# A nanobody against a Tim44 domain-containing protein

Our target was a Tim44 domain-containing protein from Paraburkholderia, or possibly one domain of it: APSQPLGLDQAELVTSAKTMFMRLQRAWDANEQGDLFELTTPEMFAQLKRDLEGRGSQPSRTEVPQLDAEVLGVESTADETFVSVRFYGQMREDDAPTAQPFQEVWNIVRSAHTGDTWRLAGIQQLDR

Our starting binder was this nanobody, numbered sequentially along its chain: EVQLVESGGGLVQAGGSLRLSCVASGITHTLARMAWYRQPPGNERDWVATIRAFGTNYADSVKGRFTVSRDNAKNTLYLQMNSLEPEDTATYYCWDRTTKIWGQGTLVTVSS

Predicted starting complex, target first:
């Protein structure tokens, strides 16, 4: 039998995940809470809102000169699809002196009840 | 007035551990936009670790040995440093990206 992802095209998923990553960075940088709400689950939105409200009025800037993504796993239920994605590359935030390597694992979800929109559900801290 | 005060530095033998603290005062924001840098003797300041709302990240030279964390209730940023090597000897600084303020630094010396 062929080895396939669980009903998902991995190349399309990687592309969608990278698009979502950059949309979230832009919304965060611009203090666009409506966009943040659209792109996150309610629990995740509450966490980000607390941090965003403490940032002050000055917009921030996130540059990602190198962004790659790797799907780590896919789980589906009747109502939801969960995907763990590892993002990595180079990132520079605001006045940071240099771009720094980064690696983050995001848990994203898509639900029939919310349409075809992927939402950030959680962020994992990586152990070595 | 915003101030960042590092502490926890000192002399430690190779293989040892230290935990650095950076206490922020005069802020109205969470510590979701902070970093640790270090300046080895006679060298430029190098990035060590970043904490941001979406995760934490580390320089390759410290990955797996250092962990950054925050306690927003105490306005304190931490750097747990394990398996220290003589090359980790430096003055360690915290940096608050929101205010662009640097701490005054805490010296870590790792002897062989």

The site spanned helices, strands and loops of the target. It offered a hydrophobic patch around W28, L48, W106 and I123, a helical stretch carrying D51, G54 and R55, and an acidic loop running from E93 to D95. The nanobody's CDR1 lay along the helical stretch, CDR2 reached the hydrophobic patch and nearby strands, and CDR3 faced the acidic loop.

Every structure and outcome here came from a computed prediction of the complex, and none was measured. Each mutant was built from the best design so far, which I'll call the reference, and compared with it.

## T98V

Against the reference, T98V came out about equivalent in predicted binding. The binder's T98, in CDR3, only grazed target R55, and valine grazed R55 and Q58. Swapping a hydroxyl for a methyl probably mattered little so near the edge of the interface. We kept threonine.

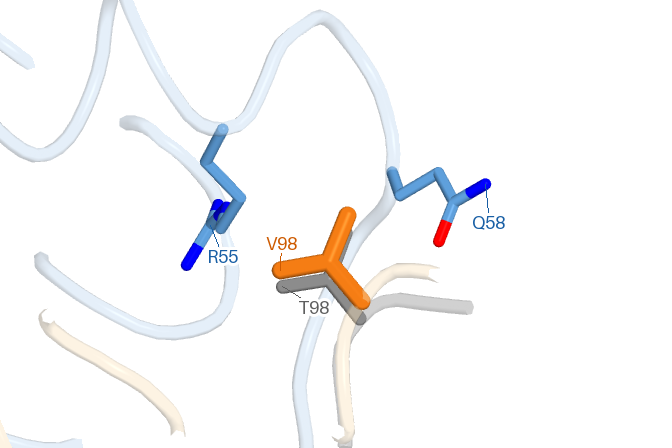
T98V beside target R55 and Q58, with the old side chain in gray, the new one in orange and target residues in blue. Each close-up shows one of several predicted models, with close polar atoms joined by dashes; only those that persist from model to model count as bonds in the text.

## F54I

There was reason to expect much weaker binding with F54I. The binder's F54, in CDR2, had nestled against target Q25, W28, L48, W106, L120 and I123. With isoleucine, the complex could not be placed reliably. A shorter, branched side chain presumably could not fill the space of a flat aromatic ring, and phenylalanine stayed.

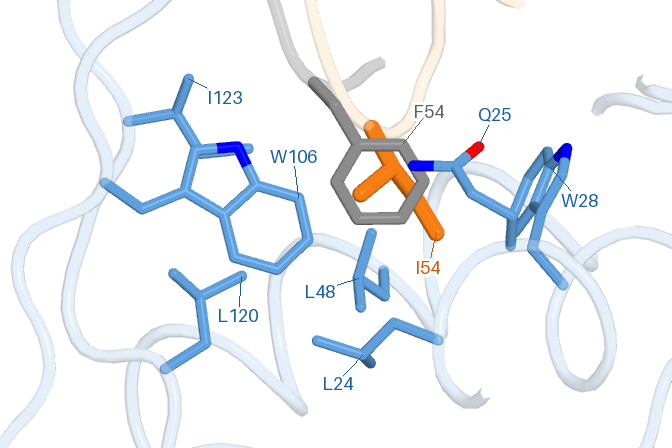
F54I with target L24, Q25, W28, L48, W106, L120 and I123.

## H29S

With H29S, the prediction was that binding would improve. Histidine in CDR1 had rested against target G54, which serine hardly reached. Next door, the binder's T30 lost its original hydrogen bond to target D51 but settled against G54 and R55. Removing the bulky ring may have let the loop sit more comfortably on the helix. This mutant became the reference.

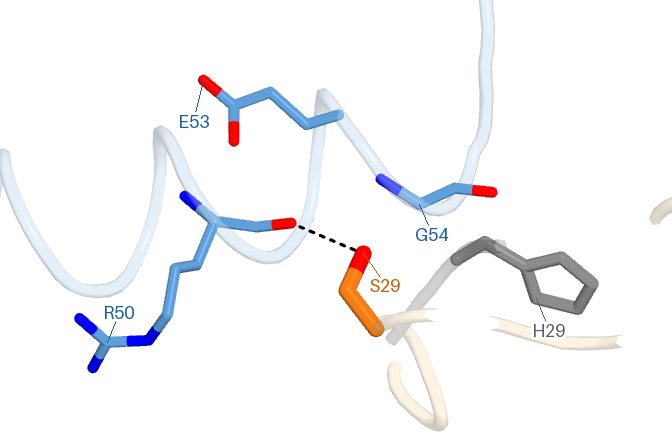
H29S near target R50, E53 and G54, with the old binder laid onto the new pose.

## F54Y

The F54Y mutant was predicted to bind far less strongly than the reference. Tyrosine retained the ring that had sat among target W28, L48, W106 and I123, yet no dependable pose emerged. Its extra hydroxyl may have been too long or too polar for those greasy surroundings. We did not keep it.

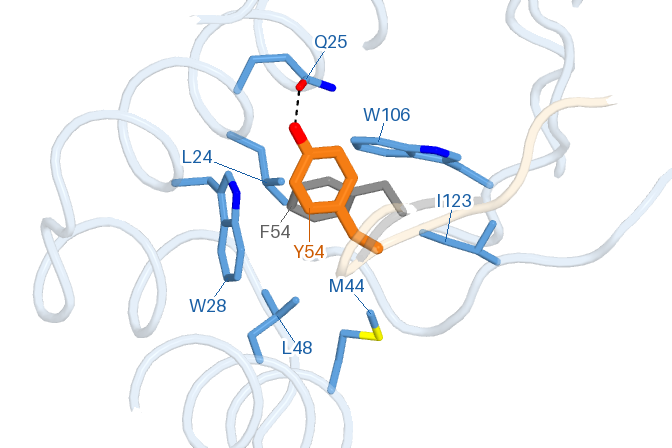
F54Y with target L24, Q25, W28, M44, L48, W106 and I123.

## A53T

A53T made predicted binding much weaker. The binder's A53, in CDR2, had pressed its methyl against target W28, and the threonine mutant had no trustworthy pose to inspect. A branched side chain might have crowded this spot, directly beside the binder's F54. Alanine remained.

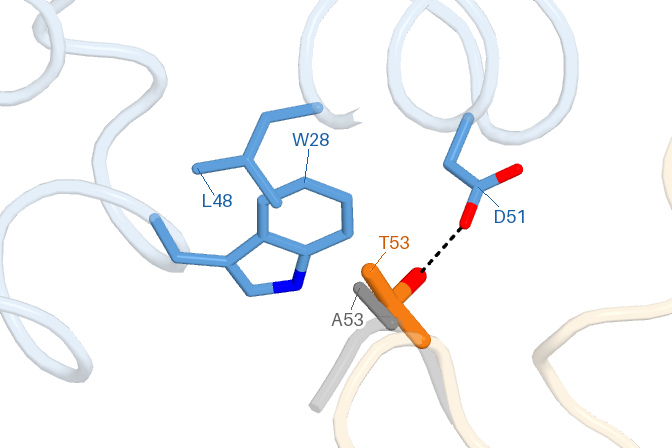
A53T with target W28, L48 and D51.

## T30G

Next came T30G, which modelled as a weaker binder. In the reference, the binder's T30 hydrogen-bonded to the backbone of target D51 and lay against G54 and R55. Glycine only brushed D51 and G54. Losing the side chain likely cost CDR1 both a polar attachment and some packing, so threonine stayed.

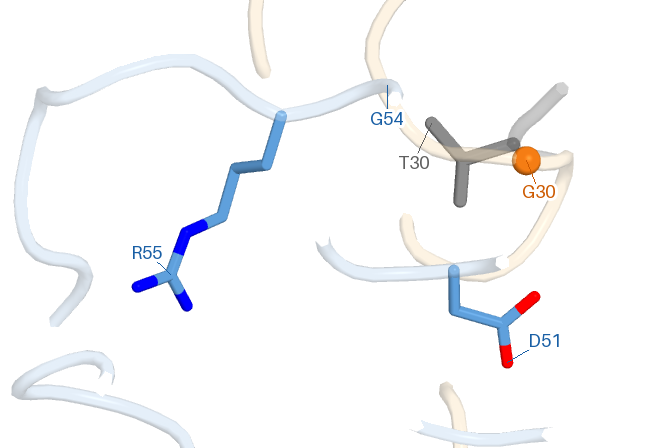
T30G with target D51, G54 and R55.

## R97S

We had reason to expect stronger binding from R97S. Arginine in CDR3 had lain against target E93 and D94, forming a salt bridge with D94. Serine stayed against D94 and hydrogen-bonded to it. Meanwhile the binder's R33 left target R55, a like charge, and gained a salt bridge with D29, contact with S60 and a hydrogen bond to the backbone of R61.

Why would giving up a salt bridge help? Perhaps the smaller residue allowed R33 to find better partners. R97S joined H29S in the reference.

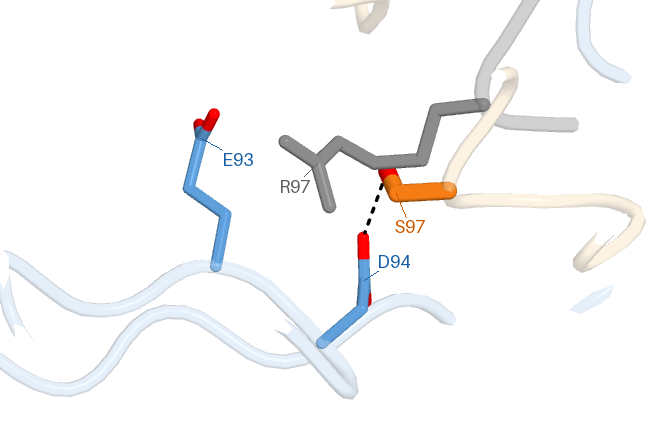
R97S with target E93 and D94.

## A53T

If A53T were made in this newer reference, binding would probably be compromised. This time we had a pose to read. Threonine kept alanine's contact with target W28 and added packing and a hydrogen bond with D51. However, the binder's A32 lost its contact with target D51, and the binder's R33 came away from target S60. The extra bulk seemed to disturb more than the new bond repaid, and we kept alanine.

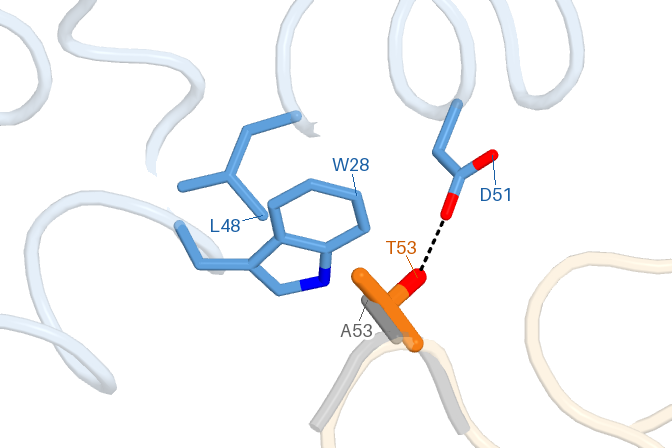
A53T with target W28, L48 and D51.

## R33K

For R33K, predicted binding fell far below that of the reference. Arginine in CDR1 had formed salt bridges with target D29, E93 and D94, and hydrogen bonds with T62 and the backbone of R61. Lysine still paired with E93 and D94 and hydrogen-bonded to S60, but lost the links to D29, R61 and T62. Charge alone was apparently not enough: arginine's broad guanidinium group can bond in several directions at once. Arginine stayed.

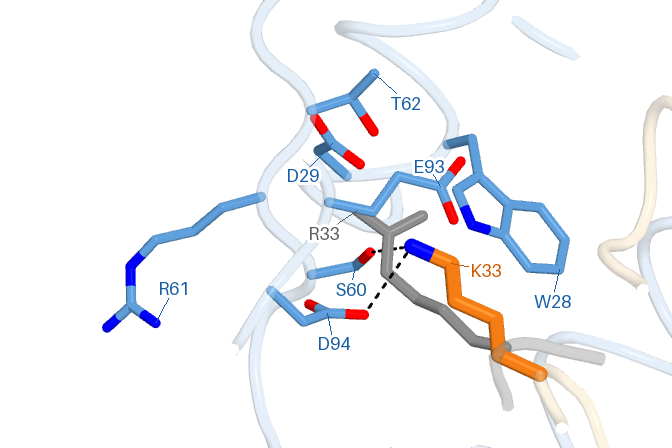
R33K with target D29, S60, R61, T62, E93 and D94.

## R52K

R52K weakened modelled binding sharply. The binder's R52, in CDR2, had hydrogen-bonded to target Q25, lain against M91 and E93, and formed salt bridges with E93 and E104. Lysine gave no reliable pose despite keeping the charge. It probably lacked the reach and geometry to hold those partners together, and we discarded it.

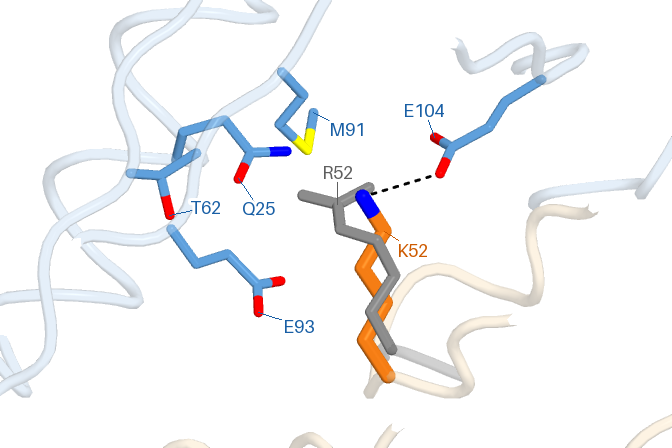
R52K with target Q25, T62, M91, E93 and E104.

## S97G

Set against the reference, S97G was predicted to be far worse. The binder's serine had hydrogen-bonded to target D94, whereas glycine scarcely met it. The binder's R33, Y37 and R52 also lost packing against target S60, P97 and E93, respectively. Smallness alone therefore did not seem to explain serine's advantage. Its hydroxyl may have mattered, or glycine may have loosened CDR3. Serine was retained.

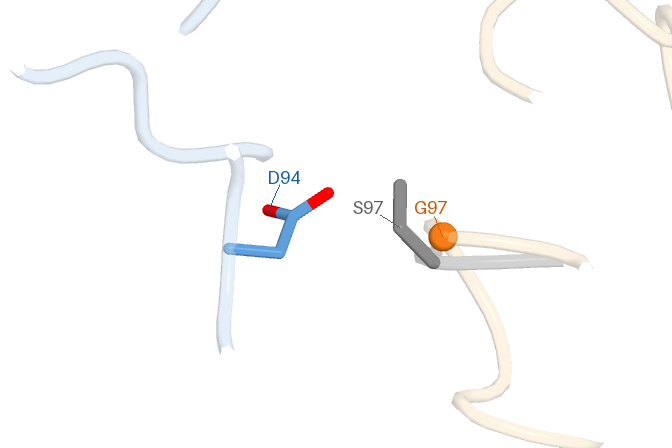
S97G beside target D94.

## R52D

There was reason to expect that R52D would greatly weaken binding. It put a short, negative side chain where the binder's arginine had paired with target E93 and E104, and no credible pose was found. Lost reach probably hurt, as with lysine, and repulsion may have added to it. We kept arginine.

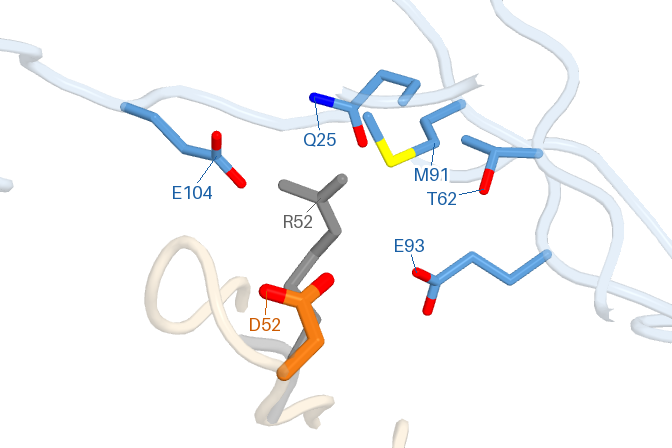
R52D with target Q25, T62, M91, E93 and E104, the mutant laid onto the earlier design's pose.

## T30I

If T30I were made, binding would probably be severely compromised. Isoleucine shares threonine's branching but has no hydroxyl. The hydrogen bond to the backbone of target D51 disappeared, and the new side chain only skimmed G54 and R55. Added hydrophobic bulk apparently could not replace a small polar group here, so T30 remained.

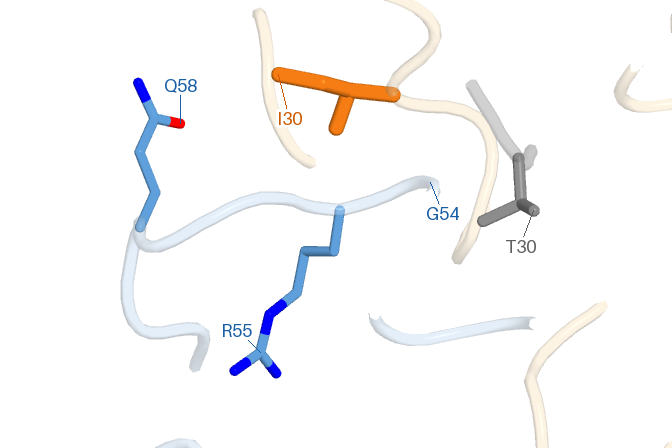
T30I with target G54, R55 and Q58, the old binder laid onto the new pose.

## F54L

The F54L mutant was expected to bind far less strongly than the reference. Leucine, though hydrophobic, yielded no convincing pose where phenylalanine had met target W28, L48, W106 and their neighbors. Together with isoleucine and tyrosine, this suggested a pocket that needed both the shape of a ring and a nonpolar tip. F54 stayed.

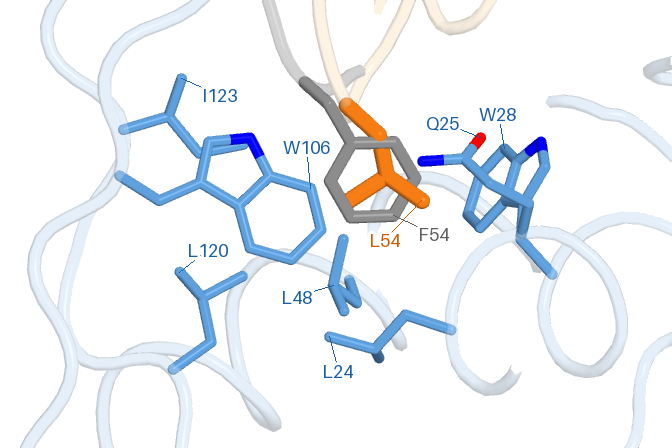
F54L with target L24, Q25, W28, L48, W106, L120 and I123.

## T99I

T99I made computed binding weaker. Neither threonine nor isoleucine at this CDR3 position touched the target consistently, so direct contacts did not explain the result. Elsewhere, the binder's Y37 lost target P97, and the binder's W95 lost target D95 and A96, hinting at an indirect shift. We left the threonine in place.

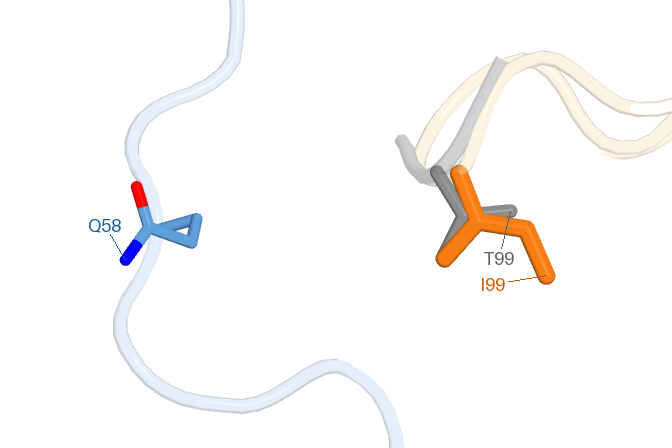
T99I with target Q58.

## T30D

Compared with the reference, T30D was predicted to be worse. Aspartate lay against target R55 without forming a salt bridge, and threonine's hydrogen bond to the backbone of target D51 was gone. A charged aspartate cannot donate that bond as a hydroxyl can. Glycine and isoleucine had lost it too, suggesting a shared cause. Threonine stayed.

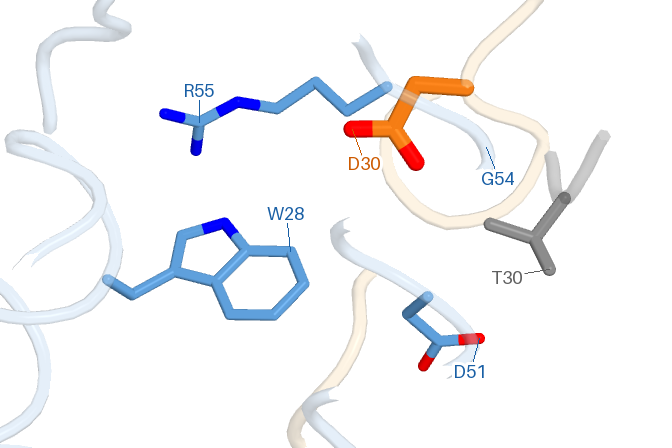
T30D with target W28, D51, G54 and R55, the old binder laid onto the new pose.

## T50R

There was reason to expect stronger binding with T50R. The binder's T50, in CDR2, had only just reached target E93, while arginine hydrogen-bonded to the backbone of target M91. The binder's N57 exchanged its hydrogen bond to the backbone of target Q103 for one to E104, and the binder's F54 gained contact with target L24. The longer side chain probably helped by spanning a gap, and its charge may have suited the acidic neighborhood. This mutant became the reference.

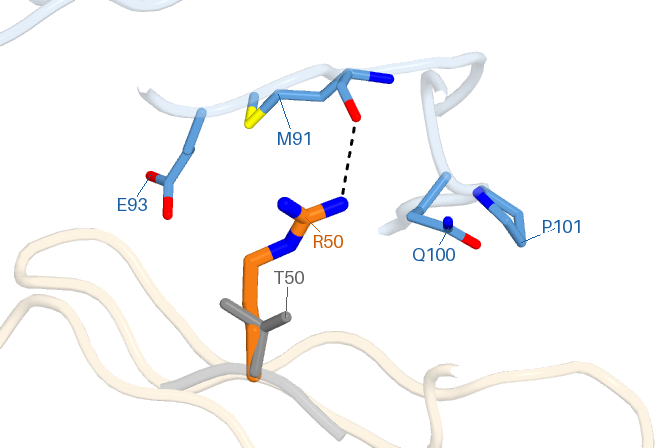
T50R with target M91, E93, Q100 and P101.

## The resulting design

The best design overall carried H29S+T50R+R97S: EVQLVESGGGLVQAGGSLRLSCVASGITSTLARMAWYRQPPGNERDWVARIRAFGTNYADSVKGRFTVSRDNAKNTLYLQMNSLEPEDTATYYCWDSTTKIWGQGTLVTVSS

Its interface was modelled with confidence, and it was predicted to bind far better than the starting nanobody.

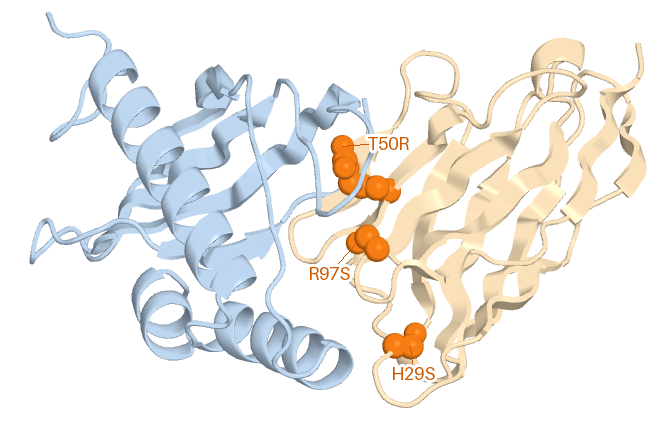
The whole final complex, with the target in pale blue, the binder in pale orange and the side chains that differ from the start as orange spheres.

## What this target wanted from a binder

The predictions favored an interface carried by the binder's F54, R33 and R52. Phenylalanine suited the pocket around target W28, L48, W106 and I123, with a small alanine beside it at binder position 53. The arginines tied the acidic loop to other parts of the target, R33 reaching target D29 and T62, and R52 reaching target Q25 and E104. Another arginine, at binder position 50, added a bond to the backbone of target M91.

Around that core, the predictions preferred small hydroxyl-bearing residues on the binder: serine at 29, threonine at 30 for the backbone of target D51, and serine at 97 for target D94. The binder's W47, N57, R70 and K100 also made contacts but were never varied.

On the binder, the predictions argued against aliphatic residues or tyrosine at 54, lysine at 33 or 52, an acid at 52, threonine at 53, isoleucine at 99, and losing the hydroxyl at 30 or 97. Keeping a side chain's general character was often not enough, and a new bond was best judged alongside what happened to its neighbors.